Interviewer: What surface does this minibinder cover on its target, an IPExxxVDY family protein from Riemerella?

The target sequence is MKDNKIFLDIEEEEISIGLLRLSRKIQDCELFFNINLLNSFKFSREKDFILKKGGRLYLFVQYQTYDEITKCTYSFIANKFYDTKLEDGTHYDLFSNLVEEVYLLPEYRDVDYILLTKDFLYDFSVILLPSSLVFPIQEISLSPEQELYQTIQYYE

The starting binder is NRRRRARRRAIRALRFIKRTLVQLYRDGEISEATLRRTVSQLYDTLEIVESGEVRRLSVAFRVPFNDGDELIYDFTYSPEEGEATLRQRLEPRQ

The predicted pose of the binder on its target:
């Protein structure tokens, strides 16, 4: 009988997130309808993820589910804010009519949704995805220096 | 800090077990009942680790395959020594 030790070396307090890219332009409701057809758990639209930047609030579409079999909560958050035209009047700059694109991960502008969880025992591969609509999820690590890391830690 | 290191190692061990269980289930090697039971045991163990009240914990996660073999994870957690370990072994059908 072989007894194998599994090495548990982790030196940094990083968190992993998933990057989801659509293979074609579809609305959030169509995407999550198709994801929900493949899974025993159902993603539903929840409170928007809010980012405060430069005195403005930016809203990002958020879908969440709880997988009762594996006991994990997962969130998909749109990487690009949706334009609500949140104008406060005269204290904004002279370019208030300019469209400014805001991303949660500006270095990954081609990413449509960010996948995350606060659960310690997560496994993103649990989520079955429609291969005709999305590319395979890319996992990346966020370090404490990154803005999104700090935003996720305080988001509730 | 030894306690924090042990905790991180324990979480990584429990996550590794869960990831393996999900893969075994997808491959048809274990039943949904086995998956559910073992996942529940993993979260019970995590709750004990997170309580901060245990000085030493040893748990065996027994994972029976559909063909009768059994995969066993031996987990130990010793926060005062800054240690958590995970070992696996396969016991063939009797």
């Amino acid at each position: 009988m072989k007894d194998n030790k599994i090495f548990l070396d982790i030196e940094e307090e990083e968190i992993s997130i998933g990057l989801l890219r659509l293979s074609r332009k579809i609305q959030d409701c169509e995407l999550f309808f198709n994801i929900n057809l493949l899974n025993s758990f159902k993603f539903s639209r929840e409170k928007d993820f809010i980012l405060k930047k430069g005195g403005r609030l930016y809203l990002f579409v958020q879908y969440q589910t709880y997988d009762e079999i594996t006991k994990c909560t997962y969130s998909f958050i749109a990487n690009k804010f949706y334009d609500t035209k949140l104008e406060d009047g005269t204290h904004y700059d002279l370019f208030s009519n300019l469209v400014e694109e805001v991303y949660l991960l500006p270095e990954y502008r081609d990413v449509d949704y960010i996948l995350l969880t606060k659960d310690f025992l997560y496994d993103f591969s649990v989520i079955l995805l429609p291969s005709s609509l999305v590319f395979p999820i890319q996992e990346i690590s966020l370090s404490p220096e990154q803005e999104l890391y700090q935003t996720i830690q305080y988001y509730e | 800090n030894r306690r924090r290191r042990a905790r991180r190692r324990a979480i990584r061990a429990l996550r590794f077990i869960k990831r393996t269980l999900v893969q075994l289930y997808r491959d048809g090697e274990i039943s949904e009942a086995t998956l559910r039971r073992t996942v529940s045991q993993l979260y019970d163990t995590l709750e004990i680790v997170e309580s901060g009240e245990v000085r030493r914990l040893s748990v065996a996660f027994r994972v029976p395959f559909n063909d009768g073999d059994e995969l066993i994870y031996d987990f130990t957690y010793s926060p005062e020594e800054g240690e958590a370990t995970l070992r696996q072994r396969l016991e063939p059908r009797q």

Designer: Mostly loops. The binder's third strand pairs with target Asn4 and Ile6, its first helix runs from target Leu8 across Phe120 to Val126, and its second helix meets target Ile69 to Lys71. The structures, and every verdict on binding, are computed rather than measured.

Interviewer: What is your estimate for changing binder arginine 12 to histidine, leucine 14 to arginine, leucine 42 to asparagine and alanine 84 to glycine?

Designer: Much weaker predicted binding, with no reliable placement. In the starting binder, Arg12 lies against target Leu8 and Ile10, and Leu14 against Leu121. A charge beside that leucine may be costly, but the four substitutions cannot be separated.

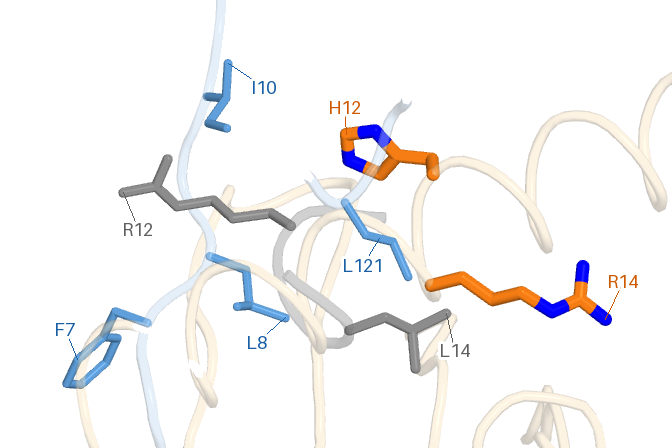
Arginine 12 to histidine and leucine 14 to arginine, overlaid on the earlier pose, with old side chains gray, new ones orange, and target Phe7, Leu8, Ile10 and Leu121 blue. These views use one predicted model apiece and draw its polar contacts as dashes; the text follows the consensus of the predictions, so the two can differ.

Interviewer: Do lysine 18 to asparagine and arginine 87 to glutamate weaken binding?

Designer: Yes, greatly, in the prediction, and no dependable pose emerges. Binder Lys18 hydrogen bonds to the backbones of target Thr70 and Leu121, a bridge asparagine is probably too short to make. Glu87 could also repel target Asp3.

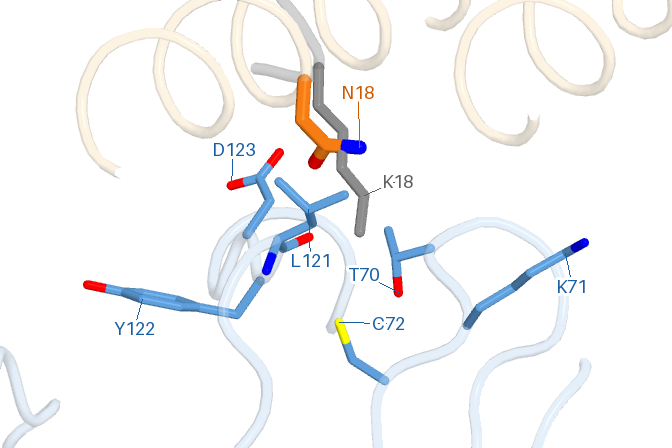
Lysine 18 to asparagine, near target Thr70 and Leu121.

Interviewer: Is arginine 8 to leucine with glutamine 88 to glutamate a downgrade?

Designer: No, a large predicted upgrade, and it becomes the current lead. Binder Leu8 rests against target Glu13, replacing a salt bridge, while Glu88 keeps the backbone bond to target Asn4. Target Ile10 now meets binder Arg5 and Arg9 instead of Arg12. The helix may sit better, though neither substitution earns sole credit.

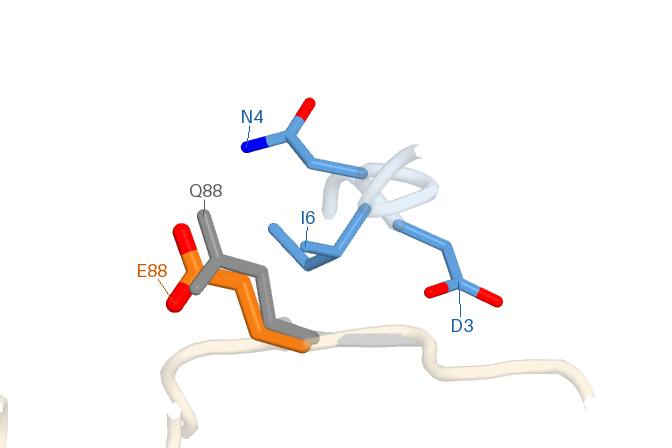
Glutamine 88 to glutamate, near target Asp3, Asn4 and Ile6.

Interviewer: Does glutamate 32 to methionine strengthen, weaken or preserve binding?

Designer: Weakens it sharply, by this estimate. On the second helix, Met32 packs against target Ile69, which glutamate only grazes, while binder Arg26 loses its hydrogen bond to target Val126. These small shifts hardly explain such a drop.

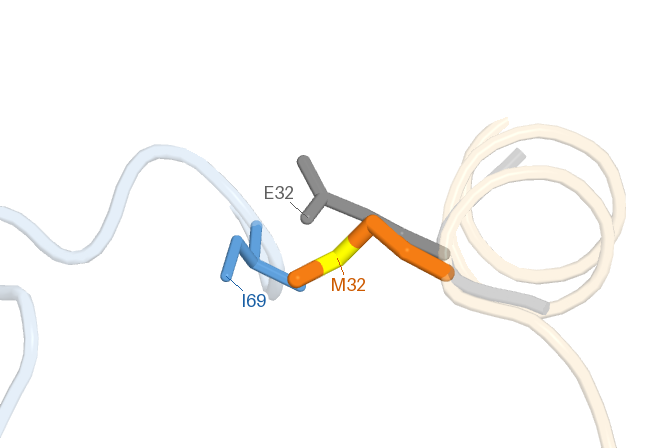
Glutamate 32 to methionine, beside target Ile69.

Interviewer: Do aspartate 69 to serine, arginine 87 to tryptophan, glutamate 88 to glutamine and leucine 90 to phenylalanine weaken binding?

Designer: No, predicted binding looks unaffected, so the current lead stays. Binder Trp87 adds contact with target Asn4, and Gln88 keeps the strand pairing, which suggests a charge at 88 is dispensable.

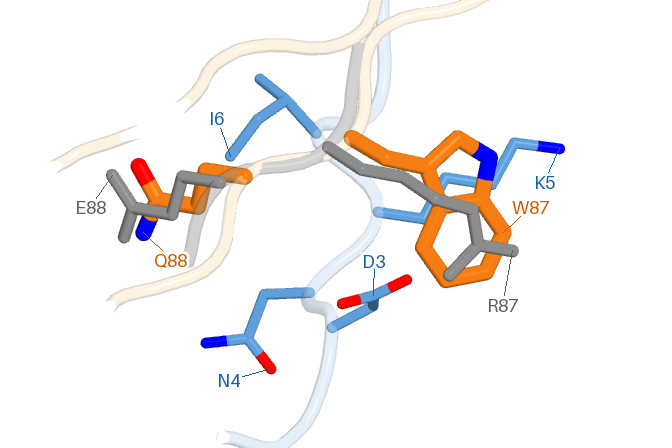
Arginine 87 to tryptophan and glutamate 88 to glutamine, along target Asp3 to Ile6.

Interviewer: Should arginine 9 to alanine count as a downgrade?

Designer: Yes, a predicted downgrade. Binder Ala9 still touches target Ile10 but loses target Leu8, as does binder Arg12. Covering both hydrophobic residues probably takes a longer side chain.

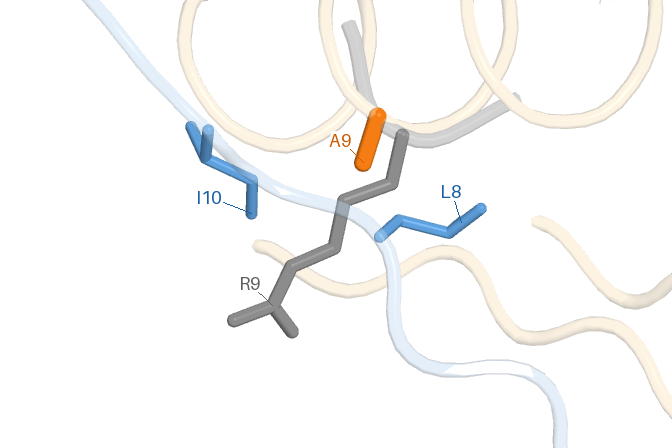
Arginine 9 to alanine, near target Leu8 and Ile10.

Interviewer: What do you estimate for arginine 7 to tyrosine, arginine 26 to phenylalanine, leucine 46 to tyrosine and glutamate 91 to valine?

Designer: Far weaker computed binding, with an uncertain pose. Phenylalanine cannot reproduce binder Arg26's hydrogen bonds to the backbone of target Ser125 and Val126, and Tyr46 may crowd target Phe120 and Leu121. Either could contribute.

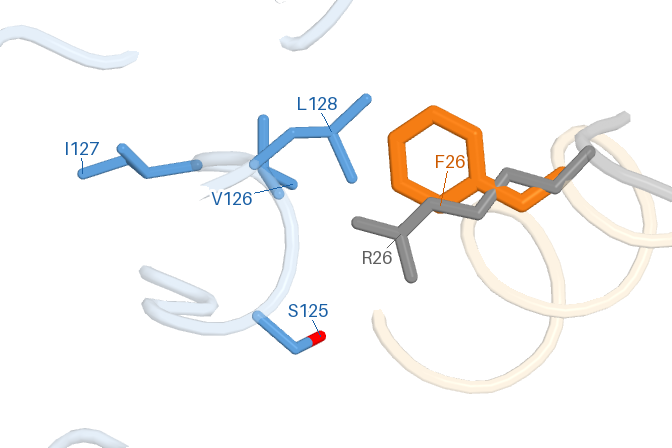
Arginine 26 to phenylalanine, near target Ser125 and Val126.

Interviewer: Does arginine 15 to proline weaken binding?

Designer: Yes, severely, as modelled, leaving no trustworthy pose. Binder Arg15 bonds to the backbone of target Phe120 and lies along Leu121 and Tyr122. Proline cannot donate that bond and probably distorts the helix.

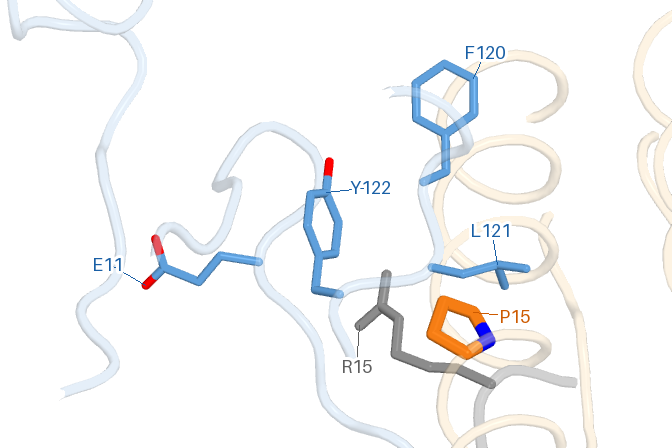
Arginine 15 to proline, near target Phe120, Leu121 and Tyr122.

Interviewer: Is the design with isoleucine 11 to tryptophan, glutamate 32 to valine, threonine 85 to isoleucine and glutamate 91 to valine a downgrade?

Designer: Yes, a steep predicted downgrade, without a settled placement. Binder Ile11 sits against target Phe120, where tryptophan may be too bulky, though the other substitutions could share the blame.

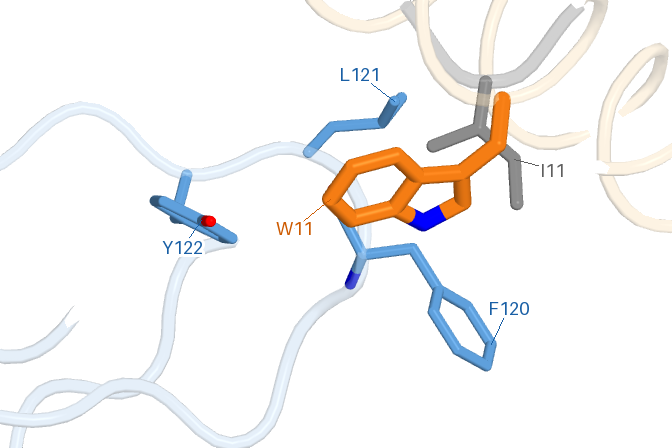
Isoleucine 11 to tryptophan, near target Phe120 to Tyr122.

Interviewer: What is your best estimate for glutamate 88 to leucine?

Designer: It weakens predicted binding. Binder position 88 loses its backbone bond to target Asn4 and its contact with Ile6, and the first helix loses contacts with target Leu8. Leucine has the same backbone, so the effect is presumably indirect.

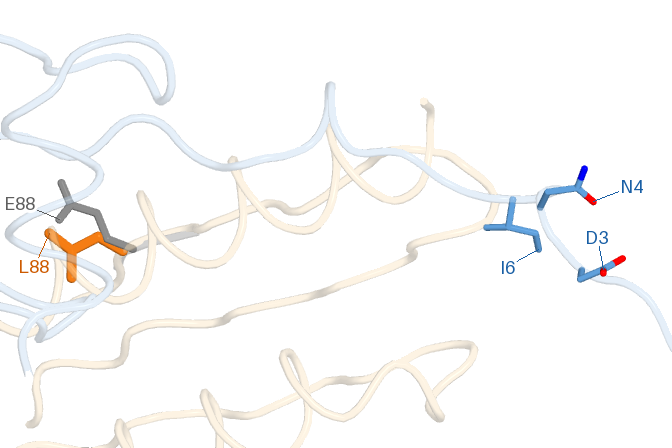
Glutamate 88 to leucine, near target Asp3, Asn4 and Ile6.

Interviewer: Do valine 39 to arginine and glutamate 88 to phenylalanine weaken binding?

Designer: Yes, heavily, by this prediction. Binder Val39 nestles against target Thr70 and Lys71, whereas Arg39 reaches Ser125 and forms a salt bridge with Asp123. Binder Lys18 lets go of target Thr70, while Phe88 keeps the strand pairing. I suspect the disturbed central packing outweighs the new bonds.

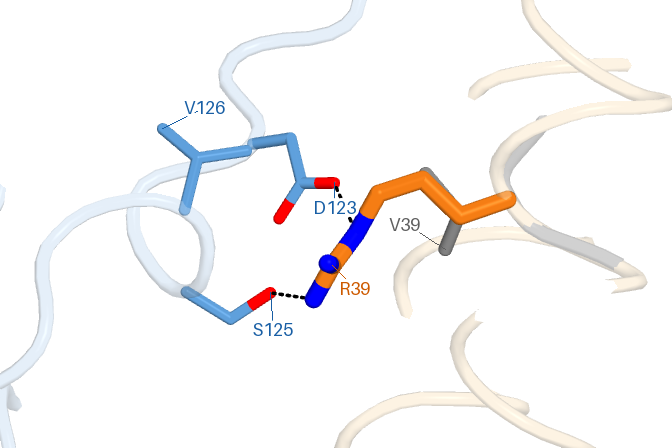
Valine 39 to arginine, with the old binder overlaid on the new pose, near target Asp123, Ser125 and Val126.

Interviewer: Is leucine 14 to isoleucine a downgrade from the current lead?

Designer: Yes, a large computed one, with no reliable pose. Binder Leu14 meets target Leu121. Isoleucine branches closer to the backbone, so shape and helix preference probably matter here as well as hydrophobicity.

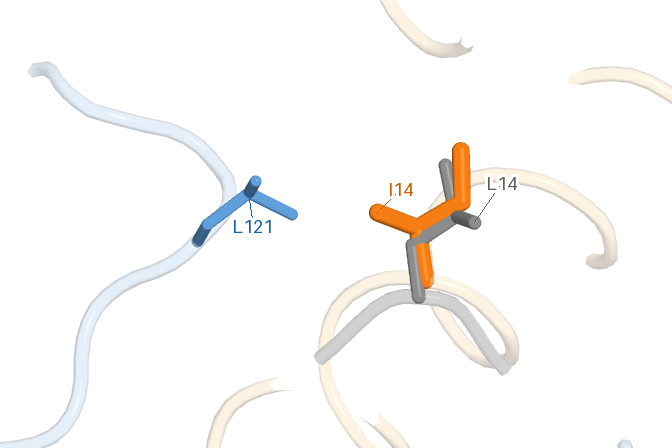
Leucine 14 to isoleucine, beside target Leu121.

Interviewer: How do you expect arginine 9 to asparagine, glutamate 32 to arginine, tyrosine 43 to glycine and alanine 84 to methionine to affect binding?

Designer: They weaken it greatly, by this estimate, and placement becomes uncertain. Binder Tyr43 lies against target Lys71 and Leu121 and hydrogen bonds to Asp119. Removing that side chain is a plausible cause, though it is not isolated.

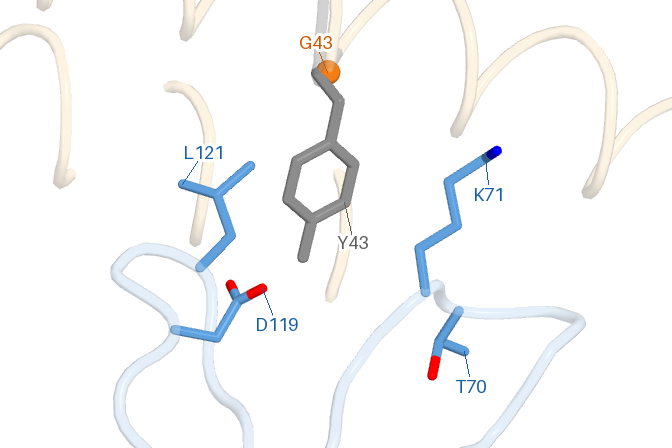
Tyrosine 43 to glycine, overlaid on the earlier pose, near target Lys71, Asp119 and Leu121.

Interviewer: Does arginine 15 to alanine weaken binding?

Designer: Yes, drastically, in the model, which finds no convincing pose. Alanine suits helices, so together with the proline result this points to the arginine's own contacts with target Phe120 to Tyr122.

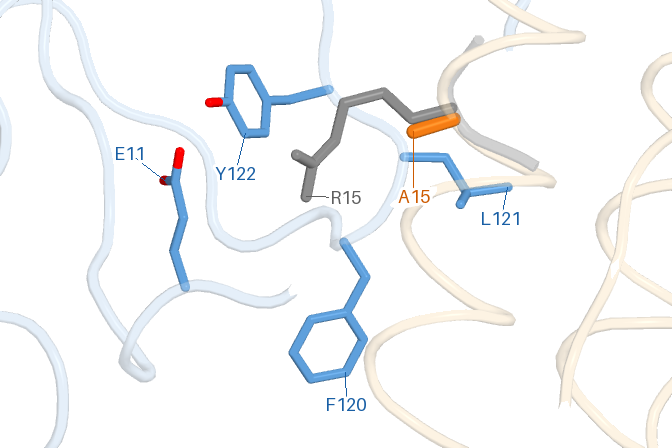
Arginine 15 to alanine, near target Phe120, Leu121 and Tyr122.

Interviewer: Is combining arginine 9 to leucine, valine 22 to isoleucine, aspartate 74 to threonine and arginine 87 to tyrosine a downgrade?

Designer: No, a predicted upgrade, and it becomes the current lead. Binder Leu9 still covers target Leu8 and Ile10, and Ile22 reaches target Thr70 and Asp123 as well as Val126. Tyr87 removes a positive charge beside target Lys5, and binder Arg89 gains a salt bridge with target Asp3. Thr74 makes no lasting contact. Fuller packing and less repulsion may both help.

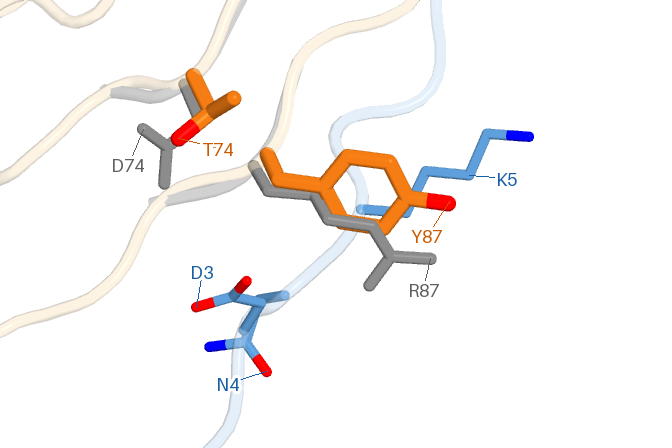
Arginine 87 to tyrosine and aspartate 74 to threonine, with target Asp3, Asn4 and Lys5.

Interviewer: Does glutamine 23 to arginine strengthen, weaken or preserve binding?

Designer: Strengthens, by this estimate, so it is kept. Neither side chain at this first-helix position steadily touches the target, so the contacts do not explain the gain.

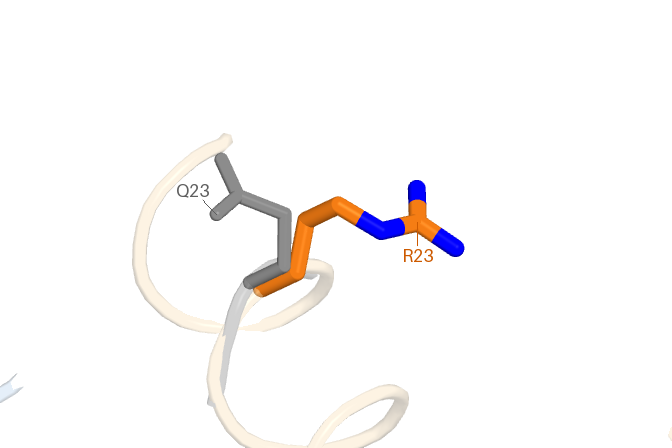
Glutamine 23 to arginine, with no target residue close enough to draw.

Interviewer: Which design is best overall?

Designer: That one, predicted to bind far better than the start. It carries Leu8, Leu9, Ile22, Arg23, Thr74, Tyr87 and Glu88, and reads NRRRRARLLAIRALRFIKRTLIRLYRDGEISEATLRRTVSQLYDTLEIVESGEVRRLSVAFRVPFNDGDELIYTFTYSPEEGEATLYERLEPRQ

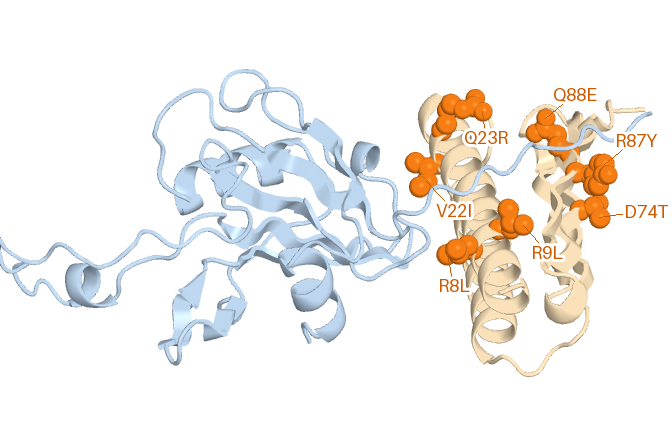
The final complex, with the target pale blue, the binder pale orange and side chains that differ from the start as orange spheres.

Interviewer: What does this target want from a binder?

Designer: Around target Phe120 and Leu121, the predictions favor closely fitting hydrophobic side chains at binder Ile11, Leu14 and Leu46, with Arg15, Lys18 and Tyr43 supplying hydrogen bonds. The evidence is clearest for Leu14 and Arg15, each changed alone. Near target Thr70, they favor aliphatic residues at binder 22 and 39.

Along the target's N-terminal stretch, they favor leucines at binder 8 and 9, backbone pairing through 86 and 88, and an uncharged aromatic at 87, though the gains come from grouped substitutions. They disfavor shrinking 9 or 15, reshaping 14, methionine at 32, leucine at 88 and, less certainly, added bulk or charge in the central packing.